# A nanobody against a Clostridiaceae metal-dependent transcriptional regulator

Our target was a metal-dependent transcriptional regulator from Clostridiaceae, possibly just one domain of it.

Target sequence: MHNIVDSSENYLEAIYRIKLNQQCVRSIDVANFLDLSKASVSRAMKKLKDSKLIDINNDAFIELTEEGKKIATSIYEKHMFLRQFFIKIGVDEAVADKDACKVEHVISEESFEKMKKYFNP

Starting nanobody, numbered sequentially along the chain: EVQLVESGGGLVQAGGSLRLSCVASGITISNQIMAWYRQPPGNERDWVATIDPDSTRYADSVKGRFTVSRDNAKNTLYLQMNSLEPEDTATYYCWDLQSLIWGQGTLVTVSS

Backbone model:
Amino acid sequence: MHNIVDSSENYLEAIYRIKLNQQCVRSIDVANFLDLSKASVSRAMKKLKDSKLIDINNDAFIELTEEGKKIATSIYEKHMFLRQFFIKIGVDEAVADKDACKVEHVISEESFEKMKKYFNP
Amino acid sequence: EVQLVESGGGLVQAGGSLRLSCVASGITISNQIMAWYRQPPGNERDWVATIDPDSTRYADSVKGRFTVSRDNAKNTLYLQMNSLEPEDTATYYCWDLQSLIWGQGTLVTVSS
């Protein structure tokens, strides 16, 4: 697909991954996790809130909405699968992680599910 | 050696229930993404349900009738299937993302 990599998916995935290890997530946690400026992350969080993919409470804690979590868990699964797939075929771990990050946003659900079915280690 | 062994399949009448088990060995399933798939006779393997570290997801055809869960102490993934329909007839497979391993499958036959 010729789509620009969806930064919303990156942010939602990041929030989800941080949440697995922390009870509370703030914009600074997302900025540190993604190595992005606080200004860029602040704009992205507003956009995600306006799209009803996250909620931000009075303490500035970020929560995924039901829809936001649906997107985040889907991308997280694709990332983890692609990373493991690349490692299993002999790609260096650091390269596998980077390639997984790129592919997870552009691979169709059909291709992703077919890869699982045909890969029999 | 990583192994996934499904059990609990069998013949059941429409409207009935079954609980499938997938016992994992050689890996720890806690916090892992794991899934159930099914292969109806003469058809391709279809996704049924996924358990994520903190949530579950279901195919539309089984939503509300099936529940995926895990027991970390027994290293076992479960699929509770209620209100079974003849269209649920399939071999059910367990899949683990960490190992990329499929189980051998357990046959579920739902008679009308």
């Amino acid at each position: 697909m010729h789509n620009i990599v969806d930064s919303s998916e990156n942010y939602l995935e990041a929030i989800y991954r941080i949440k697995l290890n922390q009870q509370c997530v703030r914009s600074i946690d997302v900025a540190n996790f993604l190595d992005l400026s606080k200004a860029s992350v602040s704009r992205a969080m507003k956009k995600l809130k306006d799209s009803k993919l996250i909620d931000i409470n009075n303490d500035a804690f970020i929560e995924l909405t039901e829809e936001g979590k649906k997107i985040a868990t889907s991308i997280y699964e694709k990332h983890m699968f692609l990373r493991q797939f690349f490692i299993k075929i002999g790609v260096d771990e650091a390269v596998a992680d980077k390639d997984a990050c790129k592919v997870e946003h552009v691979i169709s659900e059909e291709s992703f599910e077919k890869m699982k079915k045909y890969f029999n280690p | 050696e990583v192994q996934l062994v499904e059990s609990g399949g069998g013949l059941v009448q429409a409207g009935g229930s079954l609980r499938l088990s997938c016992v994992a060995s050689g890996i720890t399933i806690s916090n892992q993404i794991m899934a159930w798939y099914r292969q109806p006779p003469g058809n391709e393997r279809d996704w049924v349900a996924t358990i994520d570290p903190d949530s579950t997801r279901y195919a539309d055809s089984v939503k509300g009738r099936f529940t995926v869960s895990r027991d970390n102490a027994k290293n076992t993934l479960y699929l509770q299937m209620n209100s079974l329909e003849p269209e649920d007839t399939a071999t059910y497979y367990c899949w683990d993302l960490q190992s990329l391993i499929w189980g051998q499958g357990t046959l579920v036959t739902v008679s009308s």

Every structure here was computed, and every verdict on binding came from a prediction, not a measurement.

## 1. Asp54Phe + Arg57Ser + Leu97Phe

We begin with the starting nanobody as the reference. In CDR2, Asp54 hydrogen-bonded to target Tyr16 and formed a salt bridge with Lys69, while Arg57 paired with target Glu77. In CDR3, Leu97 lay against target Met80 and Phe81.

Predicted binding by this mutant trailed the reference badly, and no reliable pose emerged. Losing the salt bridges may have hurt, but the substitutions cannot be judged separately here.

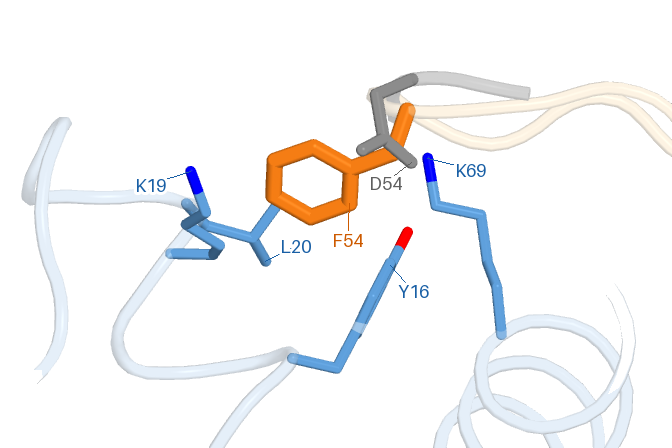
Asp54Phe is laid onto the earlier pose near target Tyr16, Leu20 and Lys69, with the old side chain gray, the new one orange and target residues blue. In every panel, a dashed line is a polar contact in that particular model; the discussion ignores those that don't recur across predictions.

## 2. Leu100Phe

Leu100, in CDR3, nestled among target Phe81, Gln84, Lys88 and Phe119.

With phenylalanine there, the nanobody was predicted to bind far less readily. Its placement was uncertain, so we can only suspect that this version of the loop accommodated the rigid ring poorly.

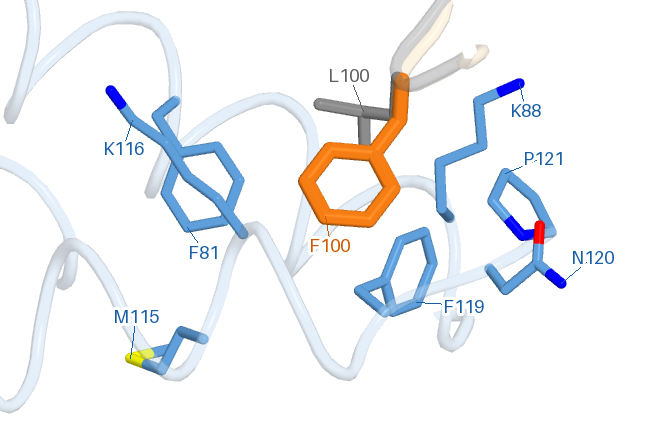
Leu100Phe is laid onto the earlier pose beside target Phe81, Lys88 and Phe119.

## 3. Ser55Leu + Leu97Ile + Leu100Phe

Ser55, in CDR2, only grazed target Lys69 and Thr73, while both leucines leaned on target Phe81.

Interaction was strongly disfavoured in the prediction, with no dependable pose. Leu100Phe had done as much alone, so we learn little about its companions.

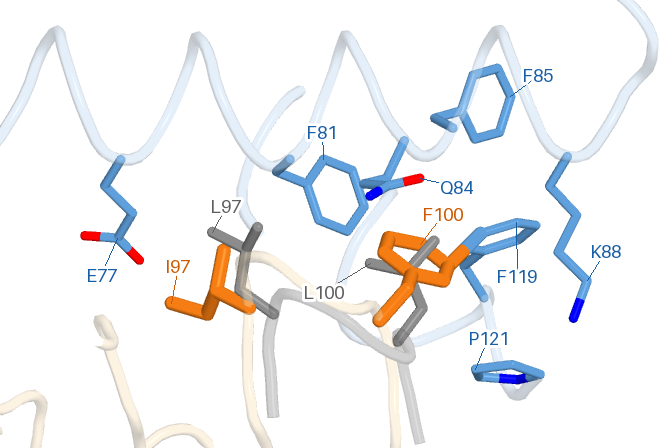
Leu100Phe and Leu97Ile are shown with target Glu77, Phe81, Phe85 and Phe119.

## 4. Ile33Leu + Leu97Tyr + Leu100Tyr

Now add CDR1, where Ile33 rested on target Tyr76 and Glu77. The two CDR3 leucines, still flanking target Phe81, both became tyrosines.

After these substitutions, the nanobody was expected to bind much more loosely. It could not be placed with confidence. Neighbouring rings might have crowded the loop, though no single substitution can be blamed.

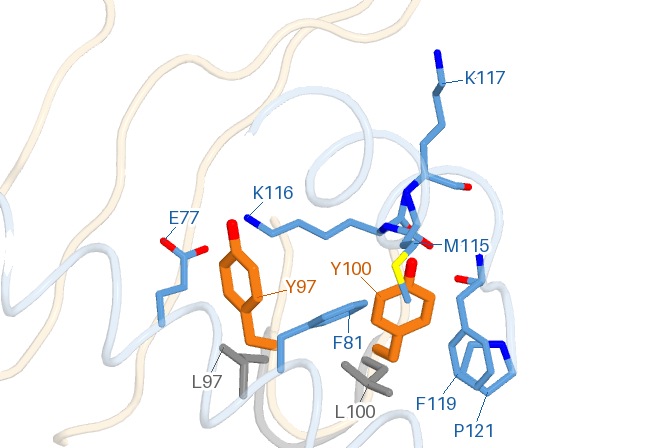
Leu100Tyr and Leu97Tyr are laid onto the earlier pose near target Glu77, Phe81 and Phe119.

## 5. Leu100Val

What about a smaller side chain where Leu100 met target Phe81 and Phe119?

Predicted binding fell far below the reference, again without a trustworthy pose. Valine is shorter and branches next to the backbone, so it may not have reached those rings.

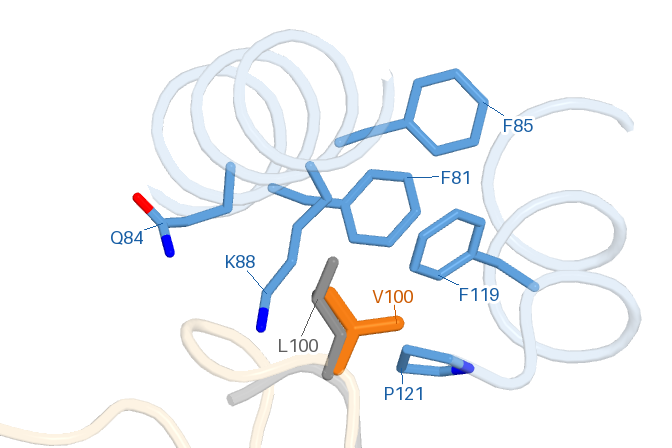
Leu100Val is laid onto the earlier pose among target Phe81, Gln84, Lys88 and Phe119.

## 6. Leu97Phe

Here Leu97, which touched target Met80 and Phe81, changed on its own.

The mutant was predicted to bind much less readily and had no convincing pose. Perhaps there was too little room for a ring. Notice that this substitution alone could account for the first mutant's result.

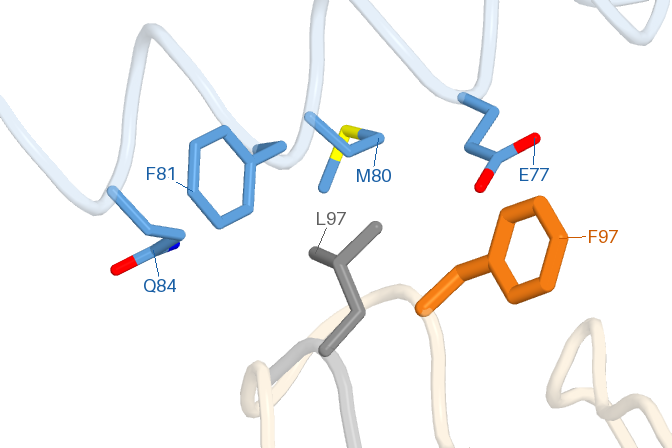
Leu97Phe is shown with target Glu77, Met80, Phe81 and Gln84.

## 7. Asp52Ser + Arg57Asn + Trp95Tyr

In CDR2, Asp52 sat against target Thr73 and Arg57 paired with target Glu77. Trp95, in CDR3, lay on target Phe81 and Lys116.

The modelled interaction was heavily disfavoured, leaving no pose we could interpret. Giving up tryptophan's broad surface is one plausible cause, but it was not tested alone.

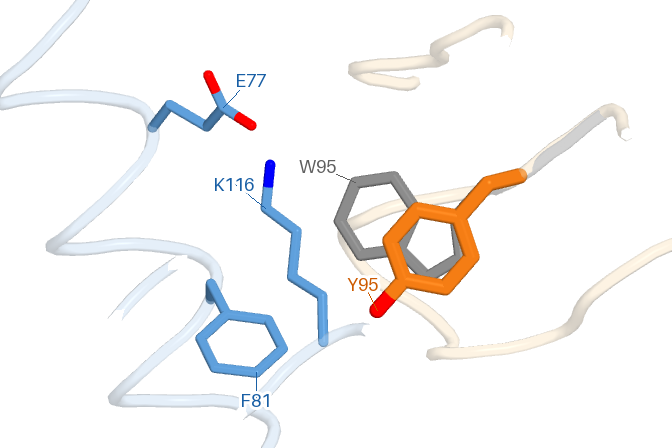
Trp95Tyr is laid onto the earlier pose near target Glu77, Phe81 and Lys116.

## 8. Ser55Thr

This substitution added just a methyl group to Ser55, which brushed target Lys69 and Thr73.

After it, the nanobody was expected to bind more loosely, so the starting design remained the reference. Thr55 did settle against target Thr73, and the contacts do not explain the loss.

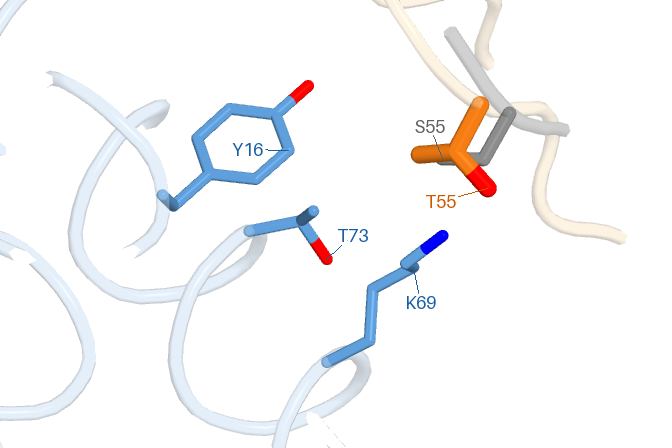
Ser55Thr is shown with target Tyr16, Lys69 and Thr73.

## 9. Asp52Phe

Asp52 touched target Thr73, on the helix that also carries the acidic Glu77.

Predicted binding by the Asp52Phe mutant surpassed the reference, and it became the new reference. The ring covered target Thr73 and Glu77, while framework Trp102 gained contact with target Lys117. Arg57 lost its salt bridge to target Glu77, so that pairing was apparently dispensable. Removing a negative charge near a glutamate and adding packing surface probably both helped.

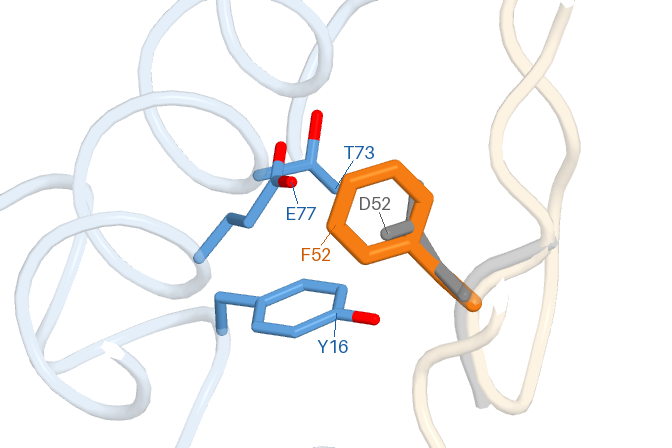
Asp52Phe is shown with target Tyr16, Thr73 and Glu77.

## 10. Ile33Val

Next, Ile33, lying on target Tyr76 and Glu77, was shortened by one carbon.

The nanobody was predicted to bind about as before, and the reference kept isoleucine. Valine held the same partners, and Leu97 picked up target Glu77. The missing carbon seems to have mattered little.

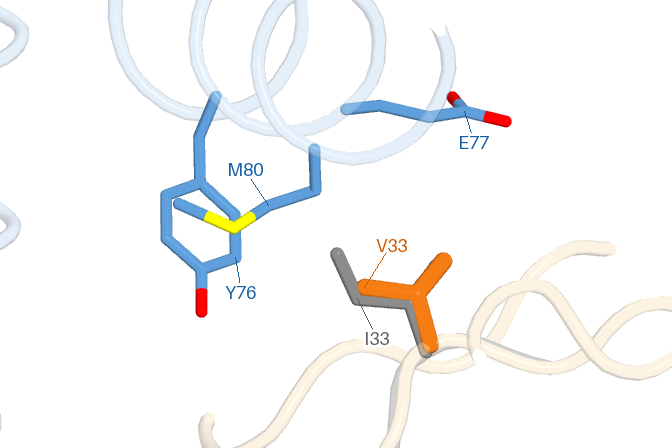
Ile33Val is shown with target Tyr76, Glu77 and Met80.

## 11. Gln32Asn + Ser55Phe + Leu97Asn

Gln32, in CDR1, had no lasting contact with the target. Ser55 skimmed target Lys69 and Thr73, and Leu97 sat on target Met80 and Phe81.

Interaction was favoured in the prediction, and we carried all three substitutions into the new reference. Asn32 still made no steady contact, while Phe55 leaned on target Lys69. Asn97 stayed against target Phe81 and hydrogen-bonded to the backbone of Glu77.

Nearby, Gln98 traded its backbone hydrogen bond to target Gln84 for packing on Met80. Leu100 gained target Phe85, and Trp102 let go of target Lys117. A compact amide at position 97 may have helped seat CDR3, although this mutant cannot apportion credit.

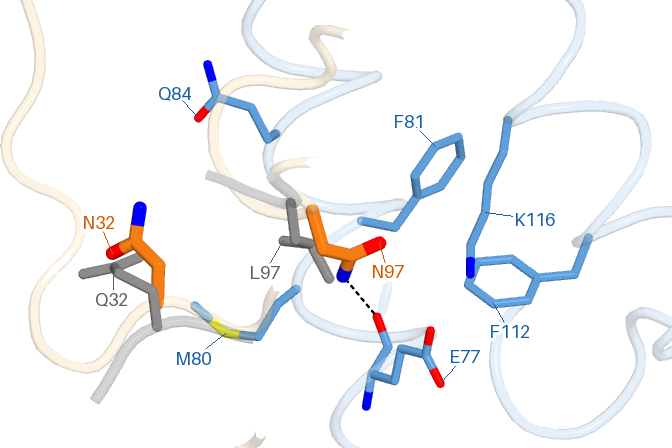
Leu97Asn and Gln32Asn are shown with target Glu77, Met80, Phe81 and Gln84.

## 12. Pro53Tyr + Ser99Glu + Leu100Ile

Pro53, in CDR2, touched target Leu20. In CDR3, Ser99 grazed target Lys88, and Leu100 filled the patch around target Phe81, Phe85 and Phe119.

After these substitutions, binding was expected to be far looser. The nanobody adopted a different pose: Tyr53 now met target Phe81 and Asn120, Ile100 met target Tyr16, Lys69 and Thr73, and Glu99 found no steady partner. The loops had roughly swapped places, suggesting that the original fit had been disrupted.

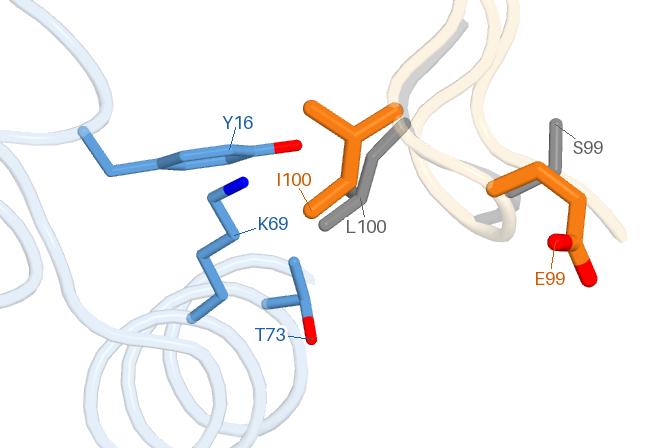
Leu100Ile and Ser99Glu are shown with target Tyr16, Lys69 and Thr73, the old binder laid onto the new pose.

## 13. Phe52Tyr + Asp54Ser + Leu100Ile

Phe52 spanned target Thr73, Tyr76 and Glu77. Asp54 held target Tyr16 and Lys69, and Leu100 occupied its aromatic patch.

Predicted binding lagged far behind the reference. Ile100 kept leucine's partners, and Tyr52 gained a hydrogen bond to target Glu77 while losing Tyr76. Ser54 lost both the hydrogen bond and the salt bridge, making it my main suspect. Elsewhere, Phe55 reached target Thr73, but Gln98 left target Met80 and Trp102 left target Asn120.

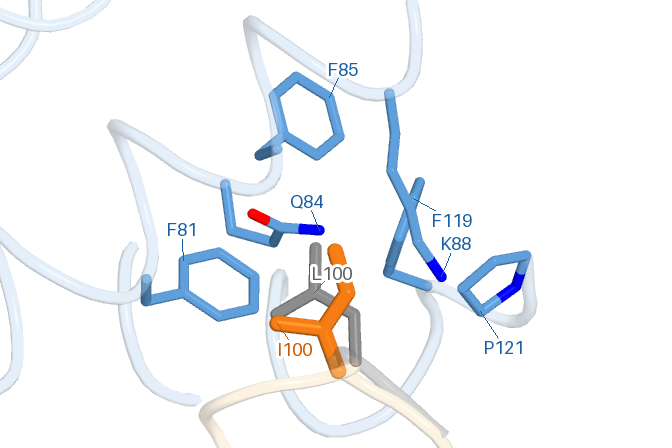
Leu100Ile is shown among target Phe81, Phe85, Lys88 and Phe119.

## 14. Ile33Val + Asp54Gly + Phe55Asn

By now Ile33 touched target Met80 as well as Tyr76 and Glu77. Asp54 still bridged target Tyr16 and Lys69, with Phe55 also against that lysine.

This nanobody was predicted to bind far less readily, and its pose was unresolved. Since Ile33Val had been tolerated earlier, suspicion falls on CDR2, particularly the missing aspartate.

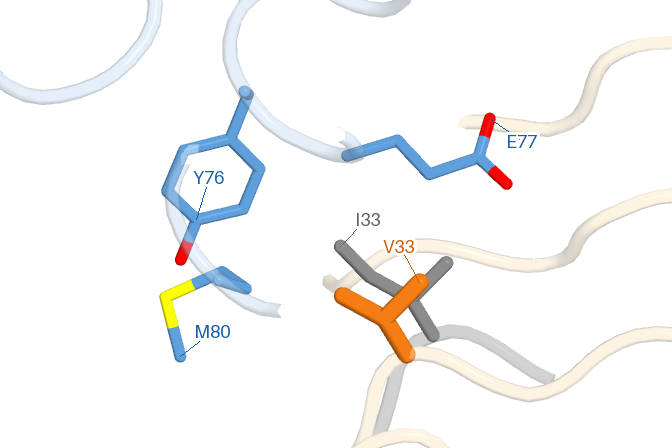
Ile33Val is shown beside target Tyr76, Glu77 and Met80.

## 15. Phe55Gly

Here the ring of Phe55, resting on target Lys69, was removed altogether.

The modelled interaction was essentially unaffected, and the reference stayed. Gly55 made no steady contact, so the ring apparently contributed little. That points, indirectly, to Asn97 as the likelier source of the gain in mutant 11.

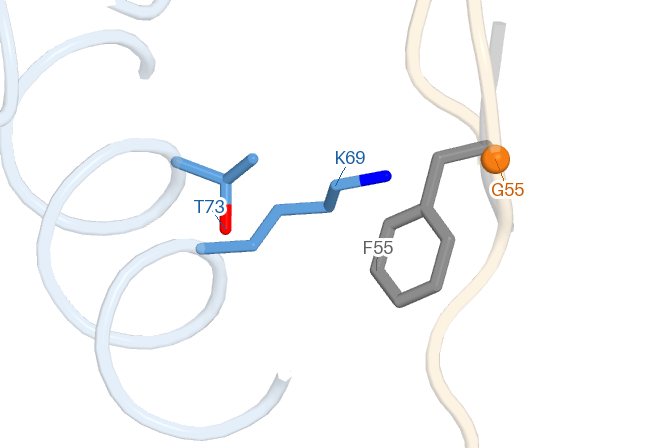
Phe55Gly is shown with target Lys69 and Thr73.

## 16. Ser99Tyr

Ser99 made only glancing contact with target Lys88.

After Ser99Tyr, the nanobody was expected to bind much as before, so we kept serine. A backbone hydrogen bond to target Lys88 appeared, but the ring found no packing partner, which may be why nothing was gained.

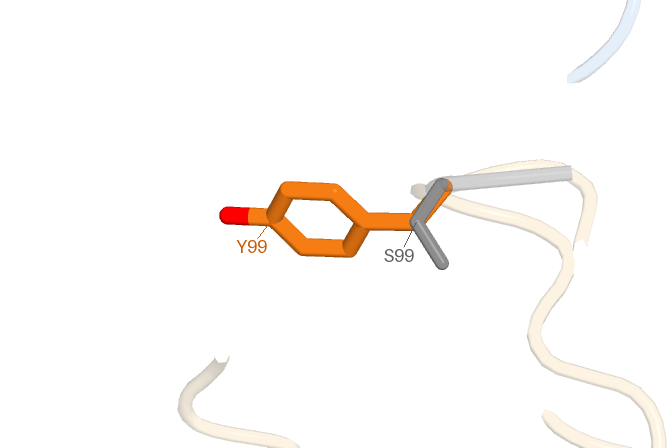
Ser99Tyr is shown with no target residue close enough to be drawn.

## 17. Leu100Tyr

We return to Leu100, surrounded by target Phe81, Gln84, Phe85, Lys88 and Phe119.

Predicted binding by this mutant resembled the reference, which kept leucine. Tyr100 preserved those contacts and hydrogen-bonded to the backbone of target Phe81 and Phe85. Phe55 gained target Thr73, while nanobody Lys63 came near target Lys70, a possible repulsion.

So a ring could fit here. The contrast with Leu100Phe may reflect tyrosine's hydroxyl or the substitutions accumulated since then.

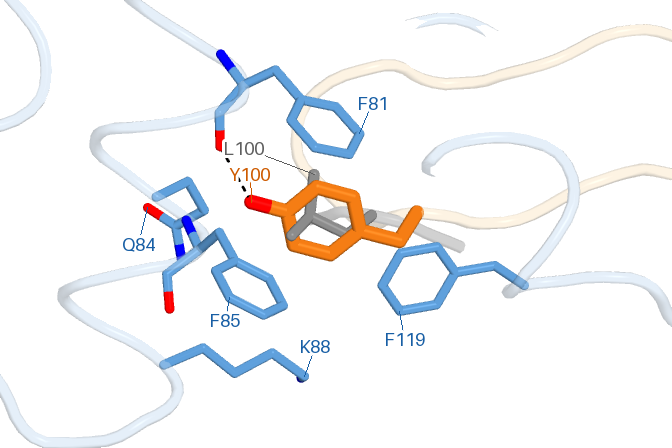
Leu100Tyr is shown among target Phe81, Gln84, Phe85, Lys88 and Phe119.

## 18. Phe52Tyr + Trp95Val + Gln98Val

Phe52 covered target Thr73, Tyr76 and Glu77. Trp95 lay across target Phe81, Lys116 and Phe119, and Gln98 touched target Met80.

The mutant was predicted to bind much less readily, with no credible pose. Valine probably could not fill the space tryptophan left, though the other substitutions may have contributed.

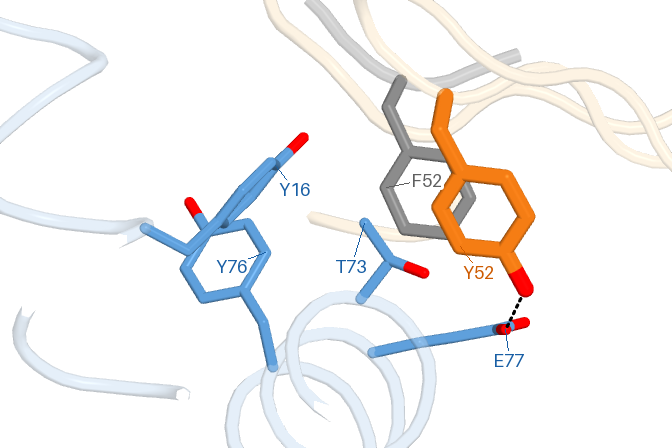
Phe52Tyr is shown with target Tyr16, Thr73, Tyr76 and Glu77.

## What this target asked of a binder

The best design was mutant 11, carrying Gln32Asn + Asp52Phe + Ser55Phe + Leu97Asn. Its predicted binding was far better than the start's, and its interface was modelled with confidence.

Final sequence: EVQLVESGGGLVQAGGSLRLSCVASGITISNNIMAWYRQPPGNERDWVATIFPDFTRYADSVKGRFTVSRDNAKNTLYLQMNSLEPEDTATYYCWDNQSLIWGQGTLVTVSS

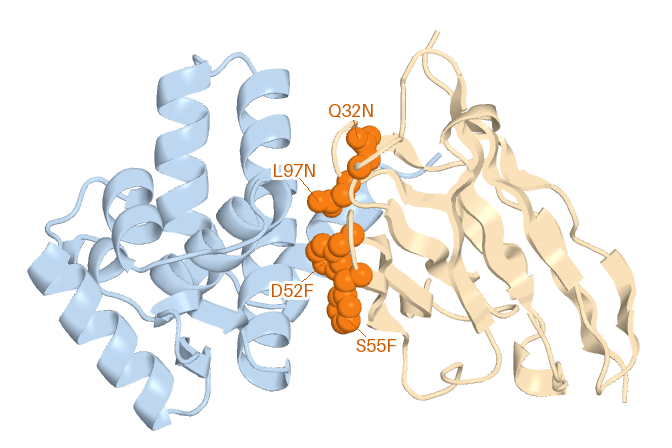
The final complex is shown with the target pale blue, the binder pale orange and the side chains that differ from the start as orange spheres.

So what did the predictions favour? In CDR2, they favoured phenylalanine at 52 across target Thr73, Tyr76 and Glu77, the only gain traced to a single substitution. They also supported keeping Asp54 against target Tyr16 and Lys69. In CDR1, either isoleucine or valine served at 33.

Around target Phe81 and Phe119, the favoured design had a broad tryptophan at 95 and leucine at 100, where tyrosine did about as well. At 97 it had a compact asparagine reaching the target backbone. The framework, never varied, held the target's C-terminal end: Tyr37 met Glu113 and Lys116, Glu44 paired with Lys114, and Trp102 lay along Lys116, Phe119, Asn120 and Pro121.

Large rings at 55 and 99 brought no evident predicted benefit. The predictions argued against threonine at 55, phenylalanine at 97, and valine or phenylalanine at 100, at least in the starting nanobody. Replacing Pro53, Asp54 or Trp95 also looked risky, although those positions only ever changed alongside others.